Side chain changes in a minibinder against a Roseofilum YbjN domain-containing protein

The target is a YbjN domain-containing protein from Roseofilum, or possibly one domain of it.

Target sequence: MRQFEEWTEEENERSLESVVREFFHEDDWEFIQLKPGLLQLAFQGDNGRWRCYARIHEADKQFIFYSICPVAVEEEYRGLMAEFLTKANYGMILGNFELDFTDGEIRYKTSIDVENDRLSLALVRALVYANVTIVDRYLPGIVSVLEGSPVSDAIERVE

Starting binder sequence: MKLSQEEVIEVAEVFLALAKKMVEAGDYNRGALGNILYIVIKAFENMEGKSELDKRTLERLKELEKEAKTSDNMKEVYEKTIKLLEDWLEAISQ

Structure prediction before any mutation:
């Protein structure tokens, strides 16, 4: 059983943003603070490079991490992409893909609400790492759909 | 993204807990375990300074990932995954 030493009073009273900023600093992620509660980053995966955002809502005790797919979906492919992303989402336990039908943007969202609790570095790491790892996994499938592959083949390629 | 062993431990503990909750709920979803295994495998692959135990555990995780794709008994694959991670965590805590 862990004792008081794991959580100091200062650590228990830290803002969510300070914990998230510390995580990125310790992992050597460069980020730009766009405004209070919104950080912009980039991630280099094996299958691409894409923009990320960390959004913190201090009053609601919410942390949200977004990966923005580096390719937009042409209108003619949005229906097929929705099928692909829906199939991919079915097995997701942390986060989901979202497709904006107005501009073809794909994003992956992971989030947590820590109401009446605290956000730890371990939780931030899990949410961020799962997010970027899953996006990197599915990027070749997303590209396959855009190149005209059947959705079933695209799923098989990445799953 | 390079990870220390301690950071891989943190990732593994989170996903071990999730797998245990799936078993407790009787939910043996194939896709969920596939994603858990993929994430944990990637964490192991990115671990700096892998010991021989770490390397053997990684190979066993990859075998389980392949098994998860086709198994007719997902409960067994969940249980094997949980045990493998528990054994690894216990072994490295010495």
């Amino acid at each position: 059983m862990r004792q008081f030493e794991e959580w100091t009073e200062e650590e228990n009273e830290r803002s969510l943003e300070s914990v998230v900023r510390e995580f990125f600093h310790e992992d050597d992620w460069e980020f730009i603070q766009l405004k209070p509660g919104l950080l912009q980053l980039a991630f280099q995966g094996d299958n691409g490079r894409w923009r990320c955002y960390a959004r913190i809502h201090e009053a609601d005790k919410q942390f949200i991490f977004y990966s923005i797919c580096p390719v937009a979906v042409e209108e003619e492919y949005r229906g097929l992409m929705a099928e692909f992303l829906t199939k991919a989402n079915y097995g997701m336990i942390l986060g989901n893909f979202e497709l904006d039908f107005t501009d073809g943007e794909i994003r992956y969202k992971t989030s947590i609400d820590v109401e009446n609790d605290r956000l730890s570095l371990a939780l931030v790491r899990a949410l961020v790492y799962a997010n970027v790892t899953i996006v990197d996994r599915y990027l070749p499938g997303i590209v396959s759909v855009l190149e005209g592959s059947p959705v079933s083949d695209a799923i098989e390629r990445v799953e | 993204m390079k990870l220390s062993q301690e950071e891989v431990i943190e990732v593994a503990e989170v996903f071990l807990a999730l797998a245990k909750k799936m078993v407790e709920a009787g939910d043996y979803n194939r896709g969920a375990l596939g994603n858990i295994l993929y994430i944990v495998i990637k964490a192991f692959e990115n671990m700096e300074g892998k010991s021989e135990l770490d390397k053997r555990t990684l190979e066993r995780l990859k075998e389980l990932e392949k098994e998860a794709k086709t198994s007719d008994n997902m409960k067994e694959v969940y249980e094997k995954t949980i045990k493998l991670l528990e054994d690894w965590l216990e072994a490295i805590s010495q």

All structures and binding effects described here come from computational prediction, and none has been measured in a lab.

The first variant combines G to Y at position 34 with N to I at position 35, in the binder's second helix. G34 only grazes target R137, while N35 hydrogen bonds to R137 and rests against target I134. With these mutations, the binder is predicted to bind far less tightly than the starting design, which remains the baseline. No reliable pose emerges. Losing the hydrogen bond and crowding the surface with tyrosine are both plausible causes.

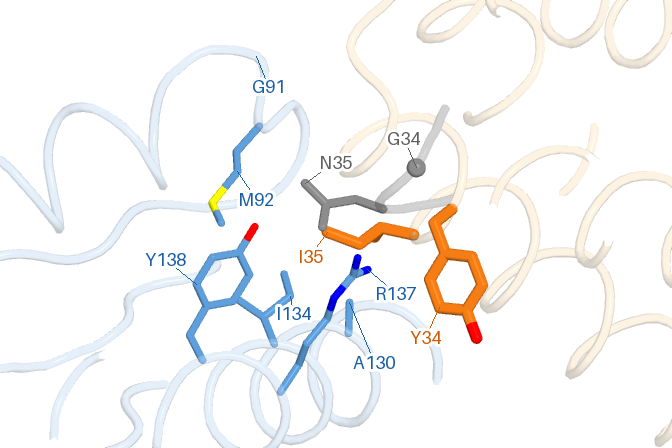
G to Y at position 34 and N to I at position 35 near target I134 and R137, with old side chains gray, new ones orange and target residues blue. These views use one predicted model apiece and draw its polar contacts as dashes; the text follows the consensus of the predictions, so the two can differ.

Next is F to W at position 15, in the first helix, where the phenylalanine lies against target L94. The binder with tryptophan is predicted to underperform the baseline. W15 reaches target I93 and A130 as well as L94, and binder K42 gains a salt bridge to target D46. The added contacts do not explain the loss, though the larger ring may fit this hydrophobic patch awkwardly.

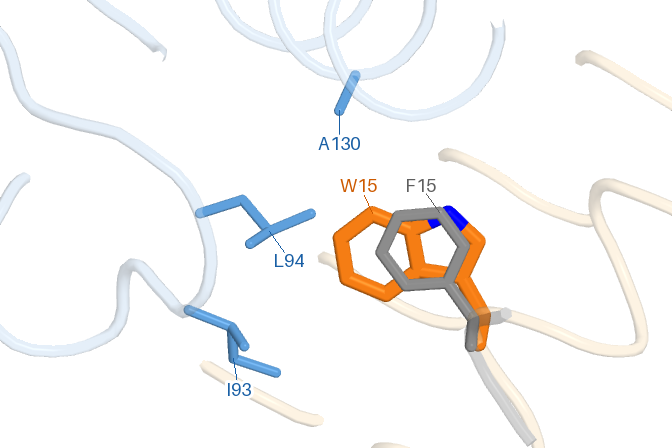
F to W at position 15, beside target I93, L94 and A130.

Another variant pairs L to P at position 3 with F to A at position 15. L3, in the binder's opening loop, touches target Y129, and F15 touches target L94. Together the mutations strongly disfavor predicted binding. The binder cannot be placed with confidence, perhaps because both hydrophobic contacts are cut back at once.

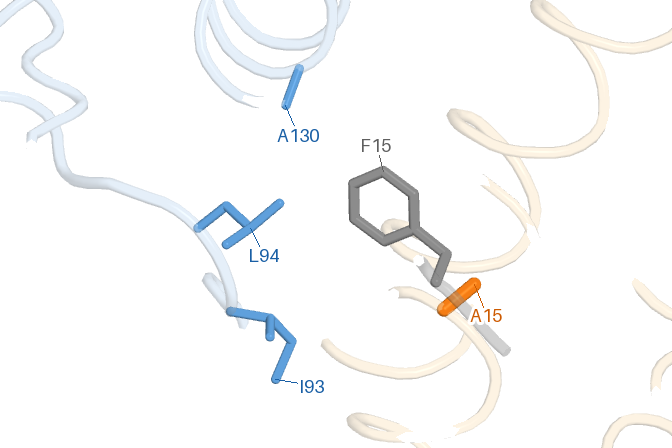
F to A at position 15, beside target I93, L94 and A130.

D to E at position 54 changes a third-helix residue with no consistent target contact. With it applied, binding is expected to be maintained, and the baseline stays. E54 also sits clear of the target, which probably explains the tolerance. New contacts from binder K42 to target D46 and binder K69 to target E159 bring no evident benefit.

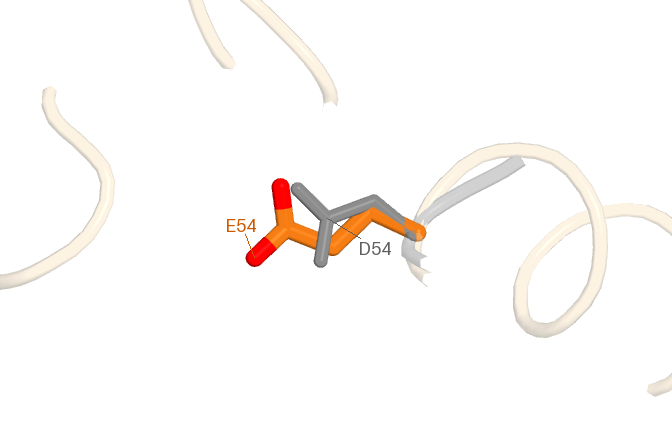
D to E at position 54, with no target residue near enough to draw.

K to I at position 42 replaces a second-helix lysine that leans on target T133 and hydrogen bonds through its backbone to target Y129. With isoleucine, the binder is predicted to bind much less tightly. There is no trustworthy pose to inspect, but a short, branched, nonpolar side chain may be a poor substitute for flexible, charged lysine here.

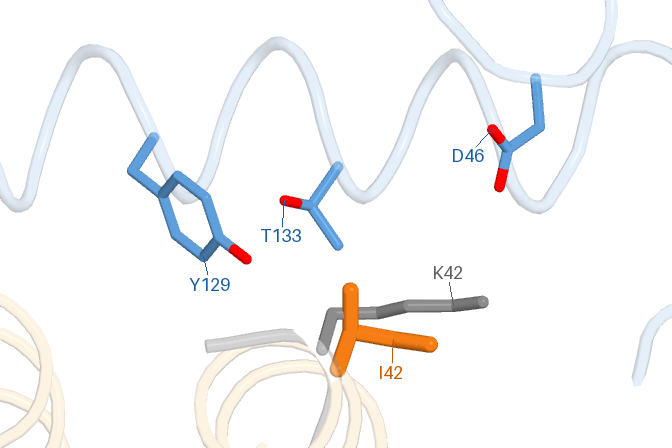
K to I at position 42, near target D46, Y129 and T133.

Now take E to Q at position 7 with G to K at position 31. E7, in the first helix, forms a salt bridge with target R125 but sits near the like charge of target D27. G31, in the second, just brushes target G91. This variant is predicted to outbind the baseline and replaces it. Q7 hydrogen bonds to D27 and still touches R125. K31 hydrogen bonds to the target backbone at K87, A88 and Y90 and forms a salt bridge with target E159, while binder V11, I39 and K42 lose contacts with target Y129. The lysine's new bonds, relief of repulsion at position 7, or both could account for the gain.

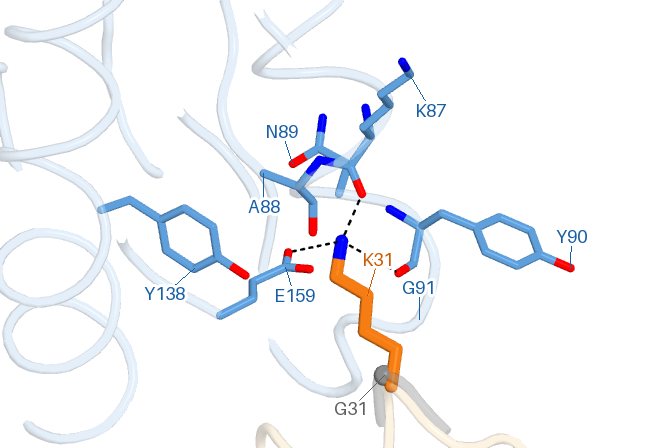
G to K at position 31, among target K87, A88, Y90 and E159.

The next variant has K to M at position 31 and K to T at position 69. K31 makes the bonds just described, while K69, in the third helix, only skims target E159. The pair disfavors binding in the prediction. M31 touches target G91 and E159 without hydrogen bonds or a salt bridge, and T69 remains marginal. Losing the charged amine at position 31 is the likelier cause, although the mutations are not tested separately.

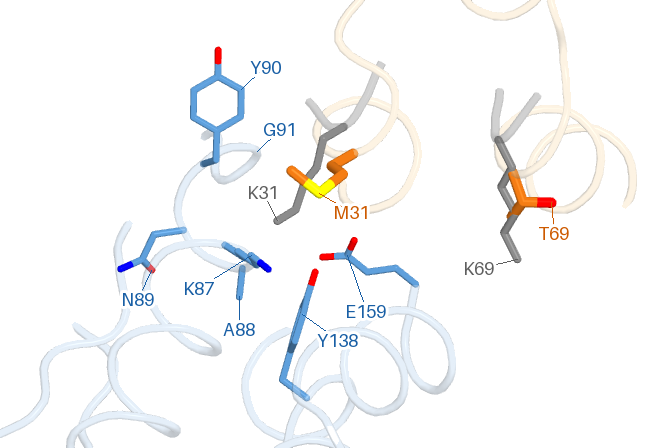
K to M at position 31 and K to T at position 69, with target K87, Y90, G91 and E159.

Q to D at position 7 comes with G to K at position 34. Q7 contacts target D27 and R125, and G34 grazes target R137. With both applied, predicted binding is about unchanged, so neither is kept. D7 restores the R125 salt bridge along with the like-charge approach to D27, and K34 finds no steady partner. Binder I39, K42 and A43 regain contacts with target Y129. Gains and losses may cancel, and a neutral residue at position 7 does not seem essential.

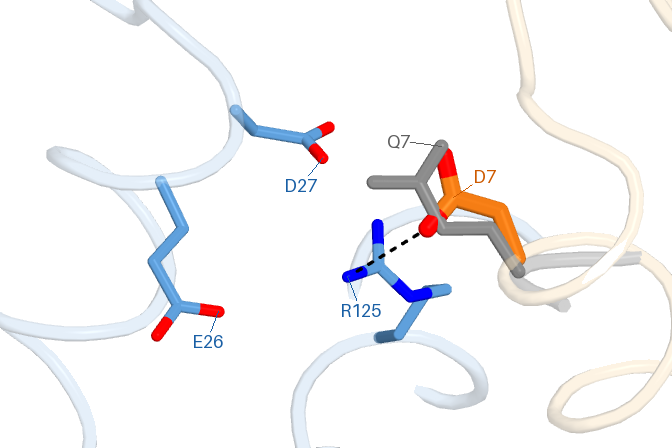
Q to D at position 7, near target E26, D27 and R125.

F to V at position 15 changes the residue lying against target L94. With valine, the binder is expected to bind less tightly than the baseline. V15 makes no steady target contact and is probably too short. Since tryptophan also falls behind, this patch seems to prefer something of phenylalanine's size.

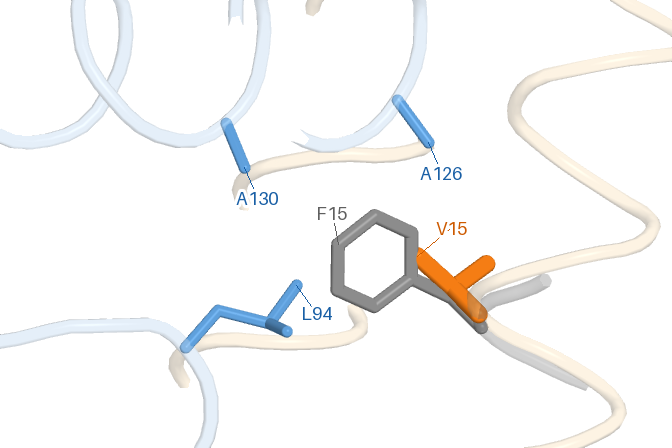
F to V at position 15, near target L94, A126 and A130.

Consider L to H at position 3 with K to Y at position 42, where the old residues touch target Y129 and T133, respectively. This binder is predicted to underperform the baseline. Both contacts survive and Y42 also reaches target F43, while among other shifts binder I36 loses target I93. A more polar residue at position 3 or the missing charge at 42 could be responsible, but the contacts do not settle it.

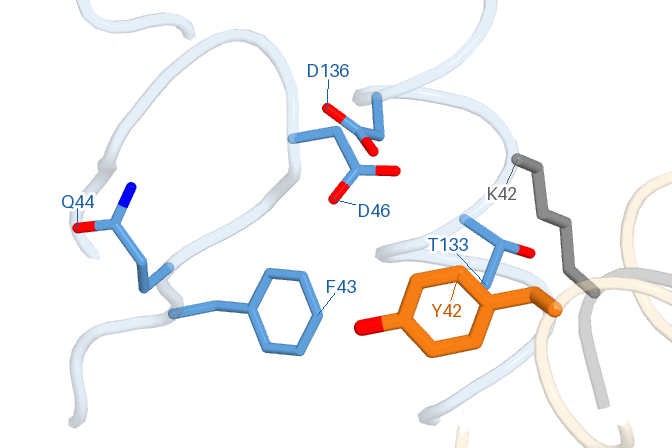
K to Y at position 42, near target F43, D46 and T133.

E to Y at position 10 replaces a first-helix glutamate that touches target A122 and forms a salt bridge with target R125. The mutation disfavors computed binding. Y10 lies against both residues but cannot form the salt bridge, and binder V11 loses contact with R125. A negative charge probably matters here.

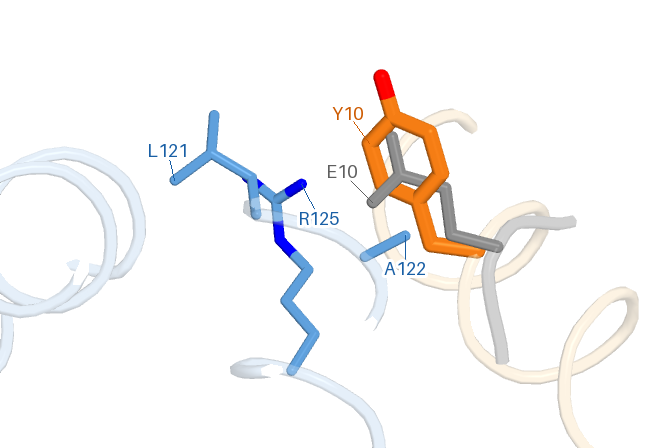
E to Y at position 10, beside target A122 and R125.

E to D at position 10 shortens that same glutamate facing target A122 and R125. With it applied, predicted binding is greatly enhanced, and this becomes the baseline. D10 keeps the A122 contact and the salt bridge and also nestles against R125, although binder V11 loses R125 and binder I36 loses target I93. The shorter acid may meet the arginine with better geometry, but the contacts hardly explain so large a gain.

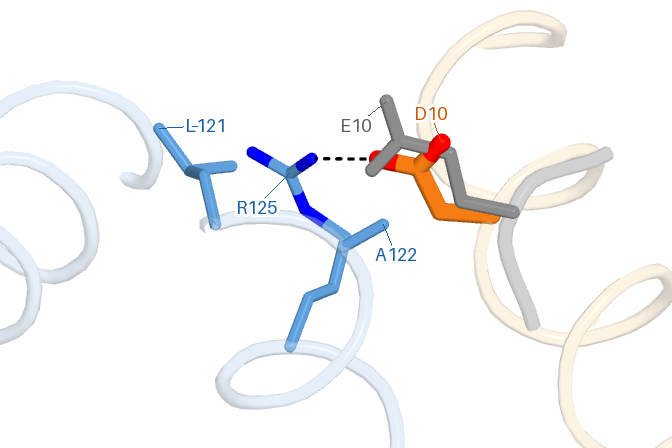
E to D at position 10, beside target A122 and R125.

L to Y at position 18 alters a first-helix residue resting on target I93 and L94. With tyrosine, the binder is predicted to bind about as tightly, and leucine stays. Y18 touches the same residues, and binder I36 regains I93. This spot seems to accept either an aliphatic or an aromatic side chain.

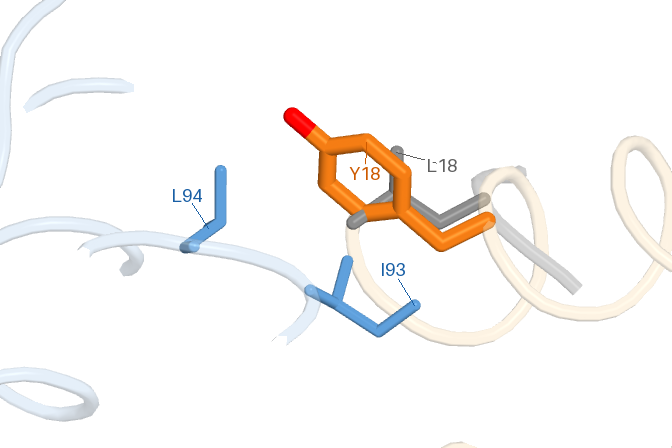
L to Y at position 18, beside target I93 and L94.

V to F at position 11 is paired with A to I at position 32. V11, in the first helix, lightly brushes target R125, A126 and Y129, and A32, in the second, sits on target I93. These mutations heavily disfavor modelled binding. F11 presses against the residues valine only brushed, and I32 adds target G91. However, binder V14, F15 and M22 lose target L123, A130 and I93, respectively. Extra bulk at either site may prop the first helix away from the target.

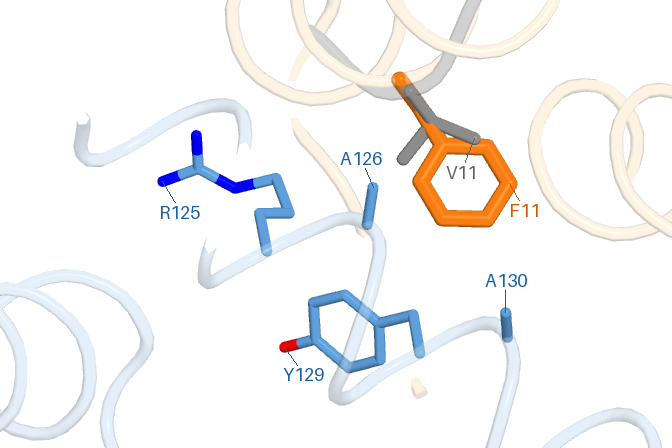
V to F at position 11, near target R125, A126 and Y129.

R to K at position 60 changes a third-helix residue with no steady target partner. With it applied, binding is expected to hold level, and the baseline is unchanged. K60 keeps the charge and likewise stays off the interface, which probably explains the result.

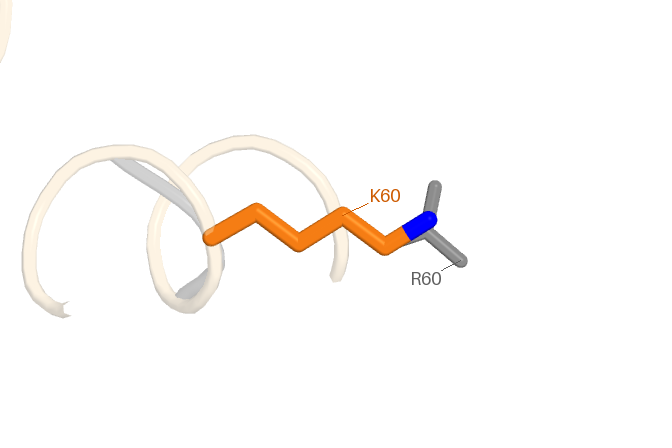
R to K at position 60, with no target residue near enough to draw.

I to A at position 9, in the first helix, comes with A to I at position 43, in the second. Neither old residue consistently touches the target in the baseline. This variant is predicted to outbind the baseline, and both mutations are kept. A9 remains out of contact, while I43 reaches target Y129. Binder V11 also settles against target R125 and A126, and binder N29 hydrogen bonds to target Y90. Hydrophobic contact with the Y129 ring is the most direct explanation, though position 9 may contribute.

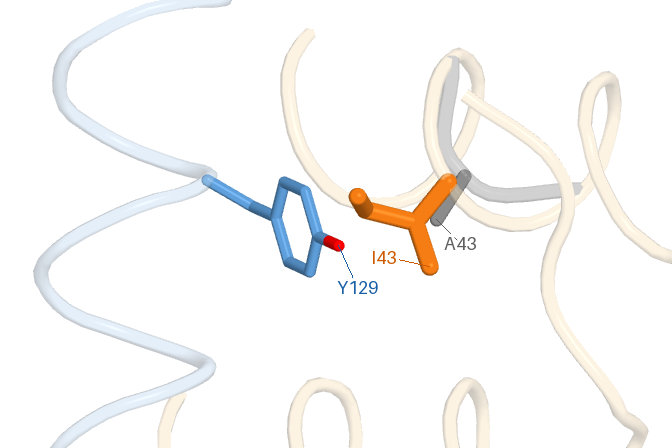
A to I at position 43, beside target Y129.

That variant is the best overall. It carries Q7, A9, D10, K31 and I43, has a confidently modelled interface, and is predicted to bind far better than the start.

Final binder sequence: MKLSQEQVADVAEVFLALAKKMVEAGDYNRKALGNILYIVIKIFENMEGKSELDKRTLERLKELEKEAKTSDNMKEVYEKTIKLLEDWLEAISQ

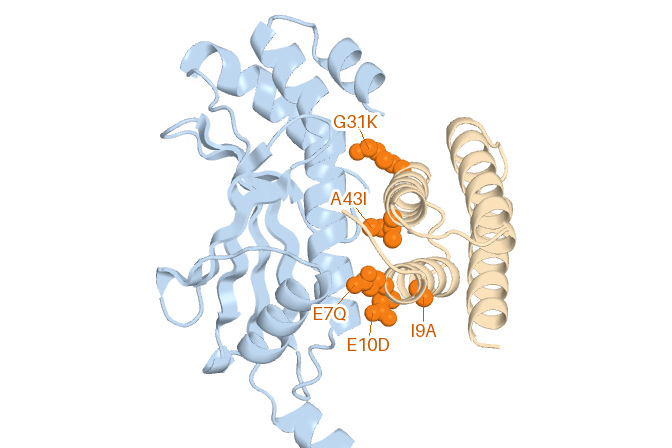
The whole final complex, with the target pale blue, the binder pale orange and side chains that differ from the start shown as orange spheres.

Against this target, the predictions favor an interface built from the binder's first two helices, with closely sized hydrophobic side chains. Binder F15 meets target L94 and A130, binder L18, M22, A32 and I36 cover target I93, and binder I39 meets target A130 and I134. Binder M1, L3 and I43 gather around target Y129. Among polar positions, the clearest preference is aspartate at 10, facing target R125. Paired mutations also point, less firmly, to lysine at 31 for the target backbone and E159, and asparagine at 35 for target R137. Lysine is worth keeping at 42, while positions 7 and 18 allow some latitude, and conservative swaps at 54 and 60 matter little.

The predictions argue against enlarging or shrinking binder F15, adding bulk at 11 and 32 together, and replacing the polar side chains at 10, 31, 35 or 42 with nonpolar or aromatic ones, even where the replacement touches more of the target.